# Side chains at the interface: a minibinder for an HK97 gp10 family phage protein

The target, an HK97 gp10 family phage protein from Bacillota: MLKLSRLETDMEMIAKKAIYAGAKVVADAMKINLKGVLSDEATGELVEAMGITPIKLLGGQWTAKIGFDGYDANGVAYQLIARILESGTSTRKKKPFMRKTMNQVKKQVAEVMTQVIDEEMKKIFG

The starting minibinder, 64 residues long: QPPPPLFSFEEPTPEEAANSAAEPFHSVFTVSVDAAALRRRARRRRLFRALGLPPPTKAELEAP

Here is the predicted structure of the unmutated complex.
């Protein structure tokens, strides 16, 4: 079993707290915006398919992803349904809730992650 | 060469969006923290404290 240094363990904890705080802001806003475009085609299944992945270290970056998981009763990926809503088709007008979410929360995500990192760093290192 | 940013919040590339049908989970947004940048901030805070200085400013934390 590899023994992690205290510095490495503290960095992992700080990264995870910051990422989950930022990811929650994104996911909460995207859920609201998705519900806003589903008023004509209500489906709780698509909203419930939205999620946040476990945090993993990928290429030197602690990483979480926010998106859609799984398939509906007809075997259609929820991700495809969400993308069709976002981008539209030749016969359906786009309802860009993903872009709206990015525009709405980009600043808040940066602020929340900075705040969490700063607060946790102060607790551990001064 | 500038250090990588401390964190990022990104949309998928067009290639990632196009290829995600093969995976059970499709990413819409990615949130990340650069491990090396985080360690550098921690070491810099330790250094300033050891020297009896006030905590580093944002600019001092971001300097190479």

The site combines exposed strands with a largely hydrophobic helical surface. The binder's second strand makes backbone hydrogen bonds to target Trp62, Ala64, Ile66 and Phe68. Its first strand lies along the target helix bearing Val109 and Met113, and its second helix rests against target Met11, Met121 and Phe125.

All structures here are computed, and every statement about binding comes from a prediction of the interface, not a measurement. Each candidate mutates the reference, meaning the best binder so far.

## Candidate 1

Problem: Val31 touches target Ile19 and Met113, Leu38 sits among target Met11, Ile117 and Met121, and Arg43 grazes target Leu7. What follows from Val31→Gln, Leu38→Ile and Arg43→Trp?

Solution: The trio is predicted to diminish binding greatly. No reliable pose emerges, so contacts cannot explain why, though a polar glutamine among hydrophobic neighbours is one plausible cost.

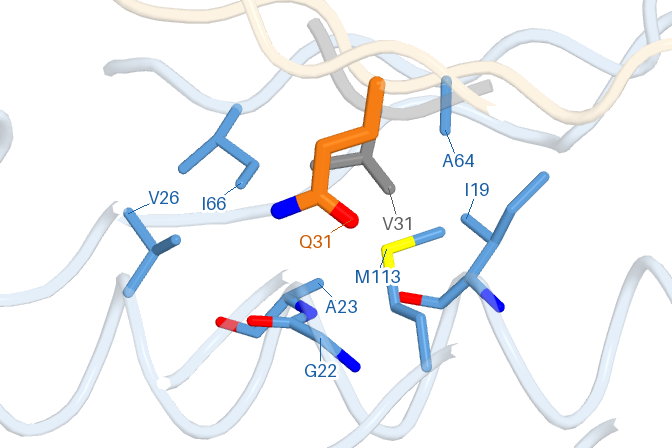
Val31→Gln, with the old side chain gray, the new one orange, and target residues including Ile19, Ala64 and Met113 blue. Only one of the repeated predictions is pictured each time, with dashes for its possible hydrogen bonds; the description keeps to bonds found in a majority of the models.

## Candidate 2

Problem: Phe9 lies against target Val26, Met102 and Val109, while Pro24 makes a backbone hydrogen bond to target Gly70. How do Phe9→Gly and Pro24→Gln fare?

Solution: They are predicted to diminish binding. Gly9 has no lasting contact, Gln24 only brushes target Arg83, and the pose shifts. Losing the ring may unseat the first strand.

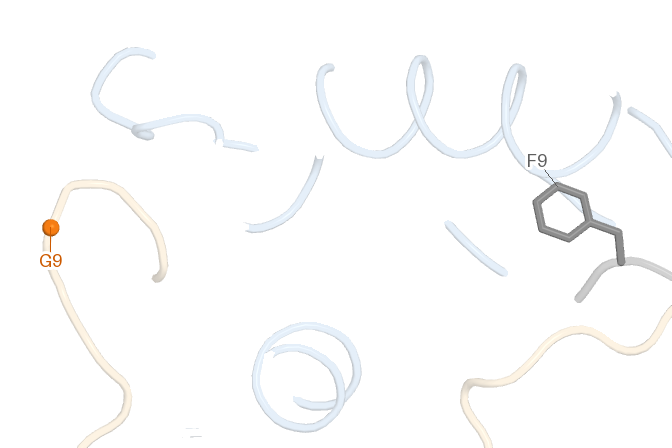
Phe9→Gly, with the old binder laid onto the new pose and no target residue near enough to draw.

## Candidate 3

Problem: Phe7, in the first strand, touches target Ala110 and Met113, and Pro24, in a loop, bonds to target Gly70. What do Phe7→Val and Pro24→Gly do?

Solution: The pair is predicted to boost binding, and this becomes the reference. Val7 keeps both contacts, Gly24 only skims the target, and binder Arg41 gains a salt bridge to target Asp118. A small hydrophobe appears sufficient at position 7, and glycine may ease the loop's fit, but neither mutation is tested alone.

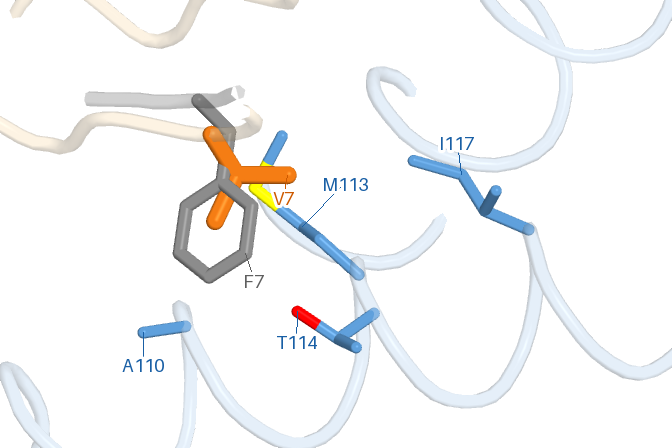
Phe7→Val beside target Ala110, Met113, Thr114 and Ile117.

## Candidate 4

Problem: Phe9 and Phe29 both reach target Val26 and Met102, and His26 touches target Gln79. What happens with Phe9→Asp, His26→Met and Phe29→Val?

Solution: Predicted binding diminishes. Met26 adds contacts with target Arg83 and Met98, but Asp9 and Val29 both lose target Val26, and Val29's side chain meets only Met102. The hydrophobic patch is probably underfilled and poorly suited to a carboxylate.

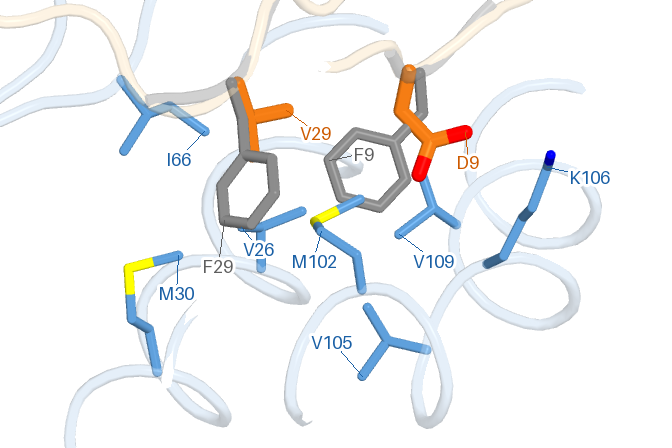
Phe29→Val and Phe9→Asp near target Val26, Met30, Met102 and Val109.

## Candidate 5

Problem: Phe25 covers target Gly51, Thr53 and Lys65 through Asp69; Phe29 nestles among target Val26, Met30, Met98 and Met102; Arg46 leans on target Phe125. What comes of Phe25→Leu, Phe29→Ile and Arg46→Ala?

Solution: This set is predicted to diminish binding. Leu25 loses target Gly51 and Gly67, Ile29 packs against Met102 alone, and Ala46 hardly reaches Phe125. Aliphatic side chains may lack the breadth of the rings they replace.

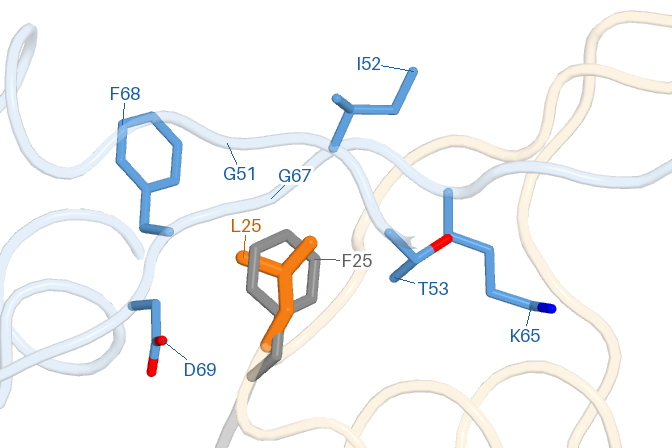
Phe25→Leu over target Gly51, Thr53, Gly67 and Phe68.

## Candidate 6

Problem: Asn19, in the first helix, has no stable contact with the target. Does Asn19→Glu matter?

Solution: Predicted binding is essentially unchanged, and the reference stays. Glu19 finds no partner either, which probably explains why the added charge is tolerated.

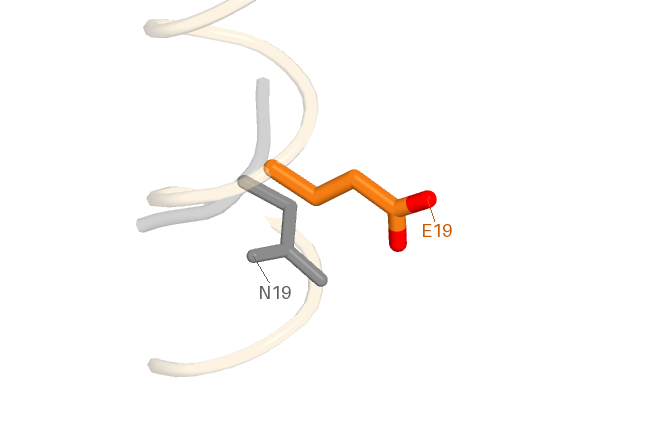
Asn19→Glu, with no target residue close enough to show.

## Candidate 7

Problem: Phe29 fills the patch around target Met30 and Met98, Ala35 bonds to the backbone of target Gly60, and Arg39 forms a salt bridge with target Glu8. What about Phe29→Trp, Ala35→Ser and Arg39→Lys?

Solution: Binding is predicted to hold level, and the mutations are not kept. Trp29 retains all of phenylalanine's contacts, Ser35 keeps the backbone bond, and Lys39 trades the salt bridge for contact with target Met11. Position 29 seems to accept either large aromatic.

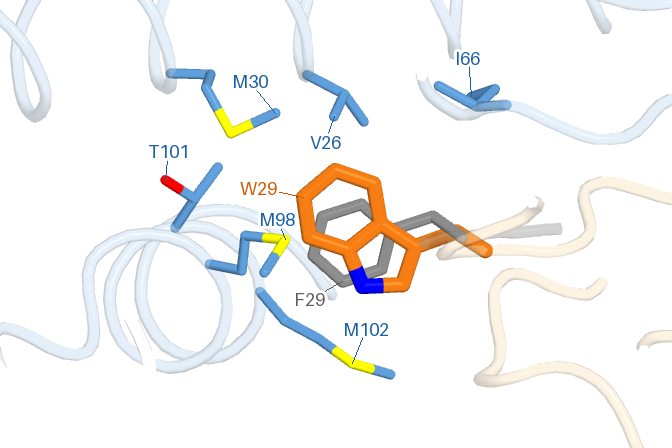
Phe29→Trp among target Val26, Met30, Ile66, Met98 and Met102.

## Candidate 8

Problem: Phe9 sits by target Val26, Val105 and Val109, Ser27 touches target Lys65, and Ala35 bonds to target Gly60. Where do Phe9→Leu, Ser27→Pro and Ala35→Glu lead?

Solution: Together they are predicted to boost binding, giving a new reference. Leu9 gives up only target Val105, Pro27 stays against Lys65, and Glu35 adds contact with target Leu57. Binder Gly24 also gains a backbone bond to target Gly70. Proline may steady this stretch, though the credit cannot be divided.

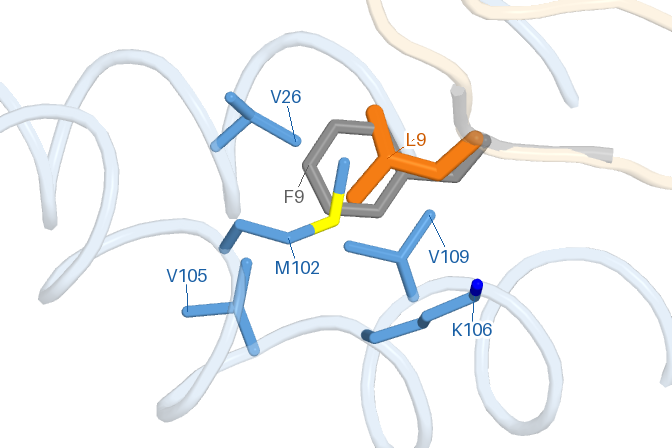
Phe9→Leu against target Val26, Met102, Val105, Lys106 and Val109.

## Candidate 9

Problem: Gly24 bonds to target Gly70, while Arg45 pairs with target Asp118 and touches Met121. What is the effect of Gly24→Ile and Arg45→Val?

Solution: Predicted binding diminishes sharply. Ile24 touches target Gly70 and Tyr71 without the backbone bond, and Val45 meets target Phe125 with no salt bridge. The new packing apparently fails to repay two lost polar interactions.

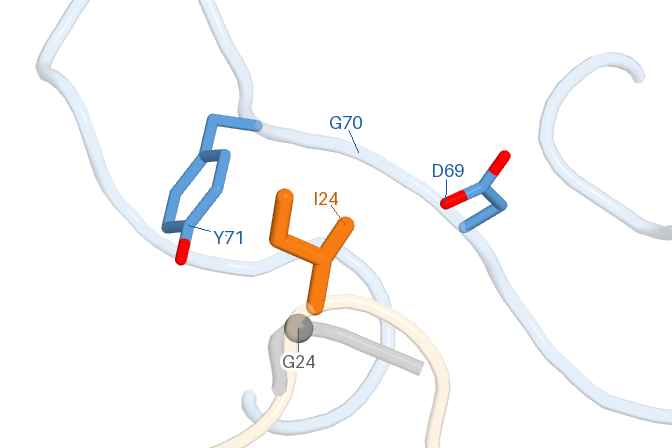
Gly24→Ile beside target Asp69, Gly70 and Tyr71.

## Candidate 10

Problem: Leu9 touches target Val26 and Met102, Phe25 spans target Gly51 and Gly67, and Leu38 lies between target Met11 and Met121. How does the binder respond to Leu9→His, Phe25→Ser and Leu38→Phe?

Solution: The combination is predicted to diminish binding greatly. His9 loses both of those partners, Ser25 scarcely meets the target, and binder His26 loses its backbone bond to target Phe68. Phe38 adds target Ile14 and Trp62, so the two polar replacements are likely costs, although crowding at 38 remains possible.

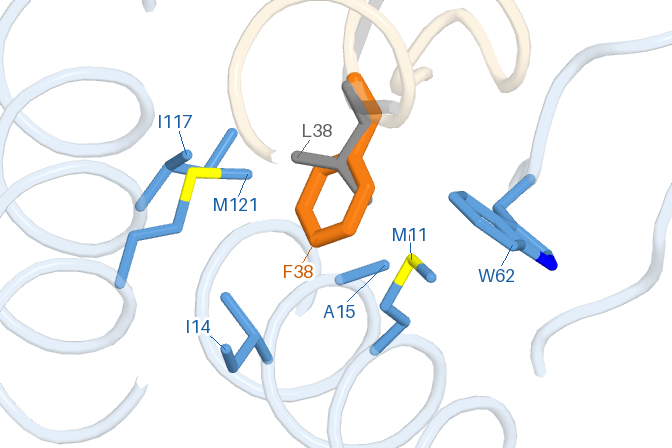
Leu38→Phe among target Met11, Ile14, Trp62, Ile117 and Met121.

## Candidate 11

Problem: Ser32, in the second strand, rests against target Gln61. What does Ser32→Arg do alone?

Solution: It is predicted to boost binding and enters the reference. Arg32 touches the same glutamine, so the contacts leave the gain unexplained.

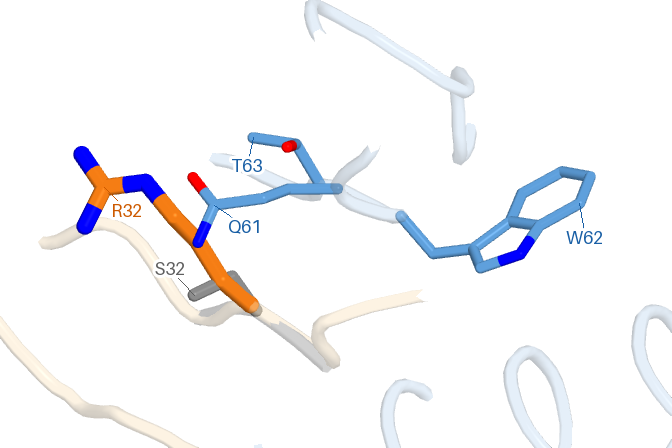
Ser32→Arg beside target Gln61, Trp62 and Thr63.

## Candidate 12

Problem: Ser20 hydrogen-bonds to target Lys65, Gly24 bonds to target Gly70, and Glu62 has no lasting partner. What results from Ser20→Asn, Gly24→Trp and Glu62→Ser?

Solution: Binding is predicted to diminish steeply. Both hydrogen bonds disappear, Trp24 settles against target Asp69, and Ser62 stays unengaged. As with isoleucine, bulk at position 24 may keep the two backbones from pairing.

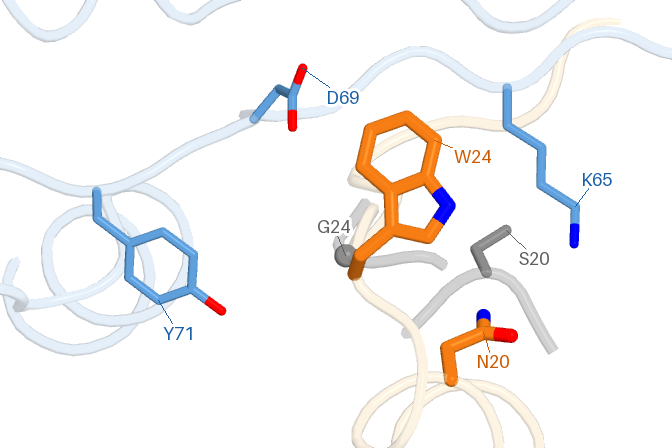
Gly24→Trp and Ser20→Asn near target Lys65, Asp69 and Tyr71.

## Candidate 13

Problem: Asp34 grazes target Gly60 and Gln61, and Leu38, in the second helix, contacts target Met11, Ala15, Ile117 and Met121. What should we expect of Asp34→Asn and Leu38→Pro?

Solution: They are predicted to diminish binding by a wide margin. Asn34 sits much as aspartate does, but Pro38 loses target Ala15, and binder Arg39 and Ala42 lose target Met11. Proline lacks a backbone amide hydrogen and probably distorts the helix.

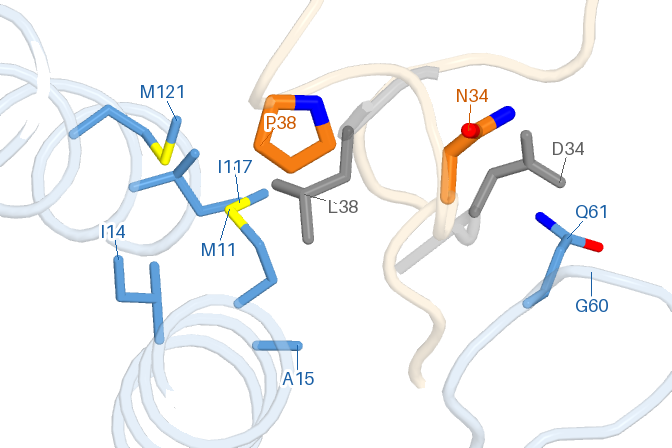
Leu38→Pro and Asp34→Asn with target Met11, Ala15, Gln61 and Met121.

## Candidate 14

Problem: Val7 touches target Ala110 and Met113, Phe25 covers target Gly51 and Gly67, and Arg41 pairs with target Asp118. How do Val7→Met, Phe25→Tyr and Arg41→Gln compare with the reference?

Solution: Predicted binding is greatly diminished. Met7 exchanges target Ala110 for Thr114, Tyr25 hydrogen-bonds to both glycine backbones, and Gln41 loses the salt bridge. The missing charge pair or the cost of burying a hydroxyl could outweigh the new bonds.

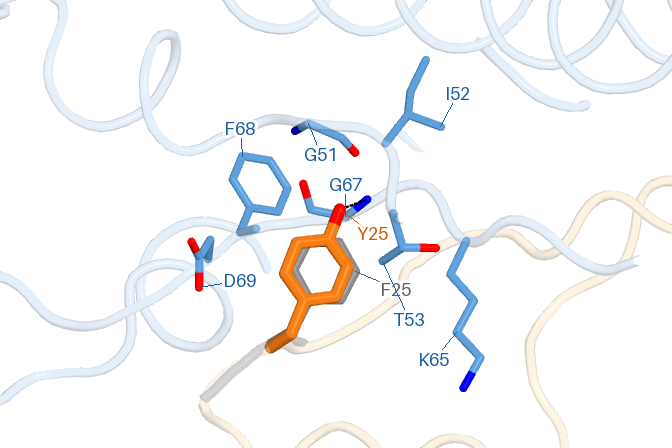
Phe25→Tyr over target Gly51, Thr53, Gly67 and Phe68.

## Candidate 15

Problem: Leu9 contacts target Val26, Met102, Lys106 and Val109, and Arg32 contacts target Gln61. What changes with Leu9→Phe and Arg32→Lys?

Solution: Predicted binding stays about the same, so the reference stands. Phe9 adds target Val105 and Lys32 adds target Thr63. Each swap preserves the side chain's general character, which may be enough.

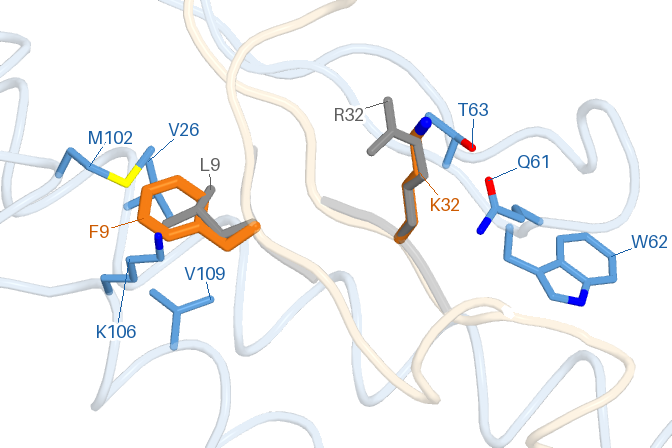
Leu9→Phe and Arg32→Lys with target Val26, Gln61, Thr63 and Met102.

## Candidate 16

Problem: Asp34 lightly touches target Gly60 and Gln61, while Glu62, in the third helix, makes no regular contact. What do Asp34→Ile and Glu62→Val bring?

Solution: The two are predicted to diminish binding. Ile34 rests on target Gln61 and Val62 remains free. Binder Leu38 loses target Ala15, but other contacts appear, leaving no clear explanation.

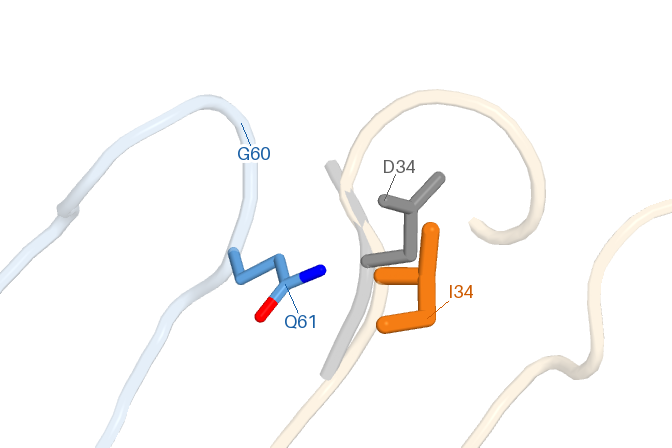
Asp34→Ile beside target Gly60 and Gln61.

## Candidate 17

Problem: Val28 contacts target Met30, Gly67, Phe68 and Met98, and Arg32 touches target Gln61. How do Val28→Ala and Arg32→Lys turn out?

Solution: Modelled binding diminishes. Ala28 keeps its backbone bond to target Ile66 but packs only against Met98, and Lys32 moves to target Thr63. Since lysine appears tolerated in candidate 15, the loss of valine's two methyl groups is the likelier cause.

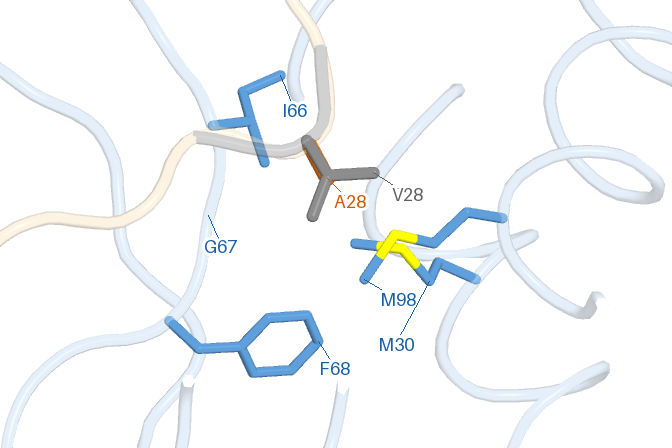
Val28→Ala among target Met30, Ile66, Gly67, Phe68 and Met98.

## Candidate 18

Problem: Pro27, in the second strand, lies against target Lys65. Which way does Pro27→Thr go?

Solution: This single mutation is predicted to diminish binding. Thr27 still touches Lys65, but binder Ser20 and Gly24 lose their hydrogen bonds to the target. Proline's restricted backbone probably helps position those neighbours.

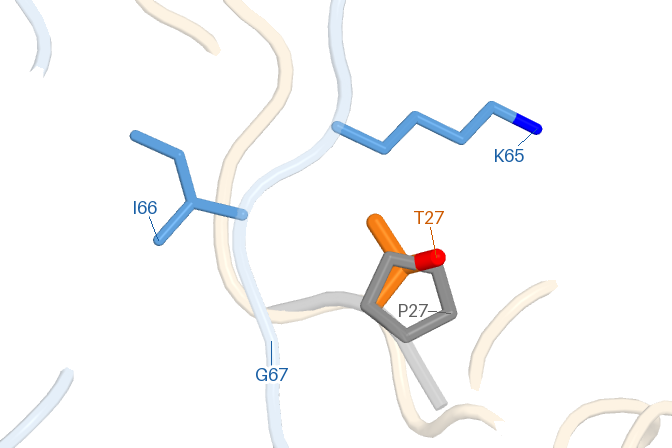
Pro27→Thr beside target Lys65, Ile66 and Gly67.

## What this target wants

The best design overall is candidate 11: QPPPPLVSLEEPTPEEAANSAAEGFHPVFTVRVDEAALRRRARRRRLFRALGLPPPTKAELEAP

It carries Phe7→Val, Phe9→Leu, Pro24→Gly, Ser27→Pro, Ser32→Arg and Ala35→Glu. Together these are predicted to boost binding greatly over the start, with a confidently modelled interface.

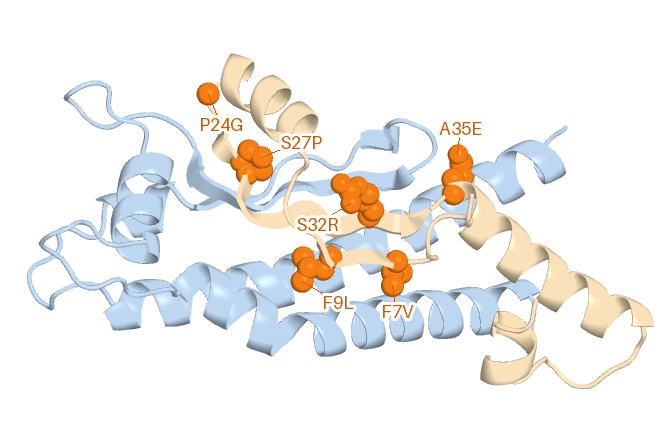
The final complex, with the target pale blue, the binder pale orange, and side chains that differ from the start as orange spheres.

The predictions favor a binder strand that pairs with the target's backbone and covers the surface on either side. That means phenylalanine at binder position 25, valine at 28 and 31, and phenylalanine or tryptophan at 29. Pro27 and Arg32 each have support from a single mutation, while the other preferences, including glycine at 24, are inferred from combined changes.

Around that strand, the predictions favor valine at 7, leucine or phenylalanine at 9, leucine at 38, and arginines at 41 and 45 facing target Asp118. They argue against small or polar residues at the hydrophobic anchors, bulk at 24, proline at 38, and giving up backbone hydrogen bonds for extra side-chain packing.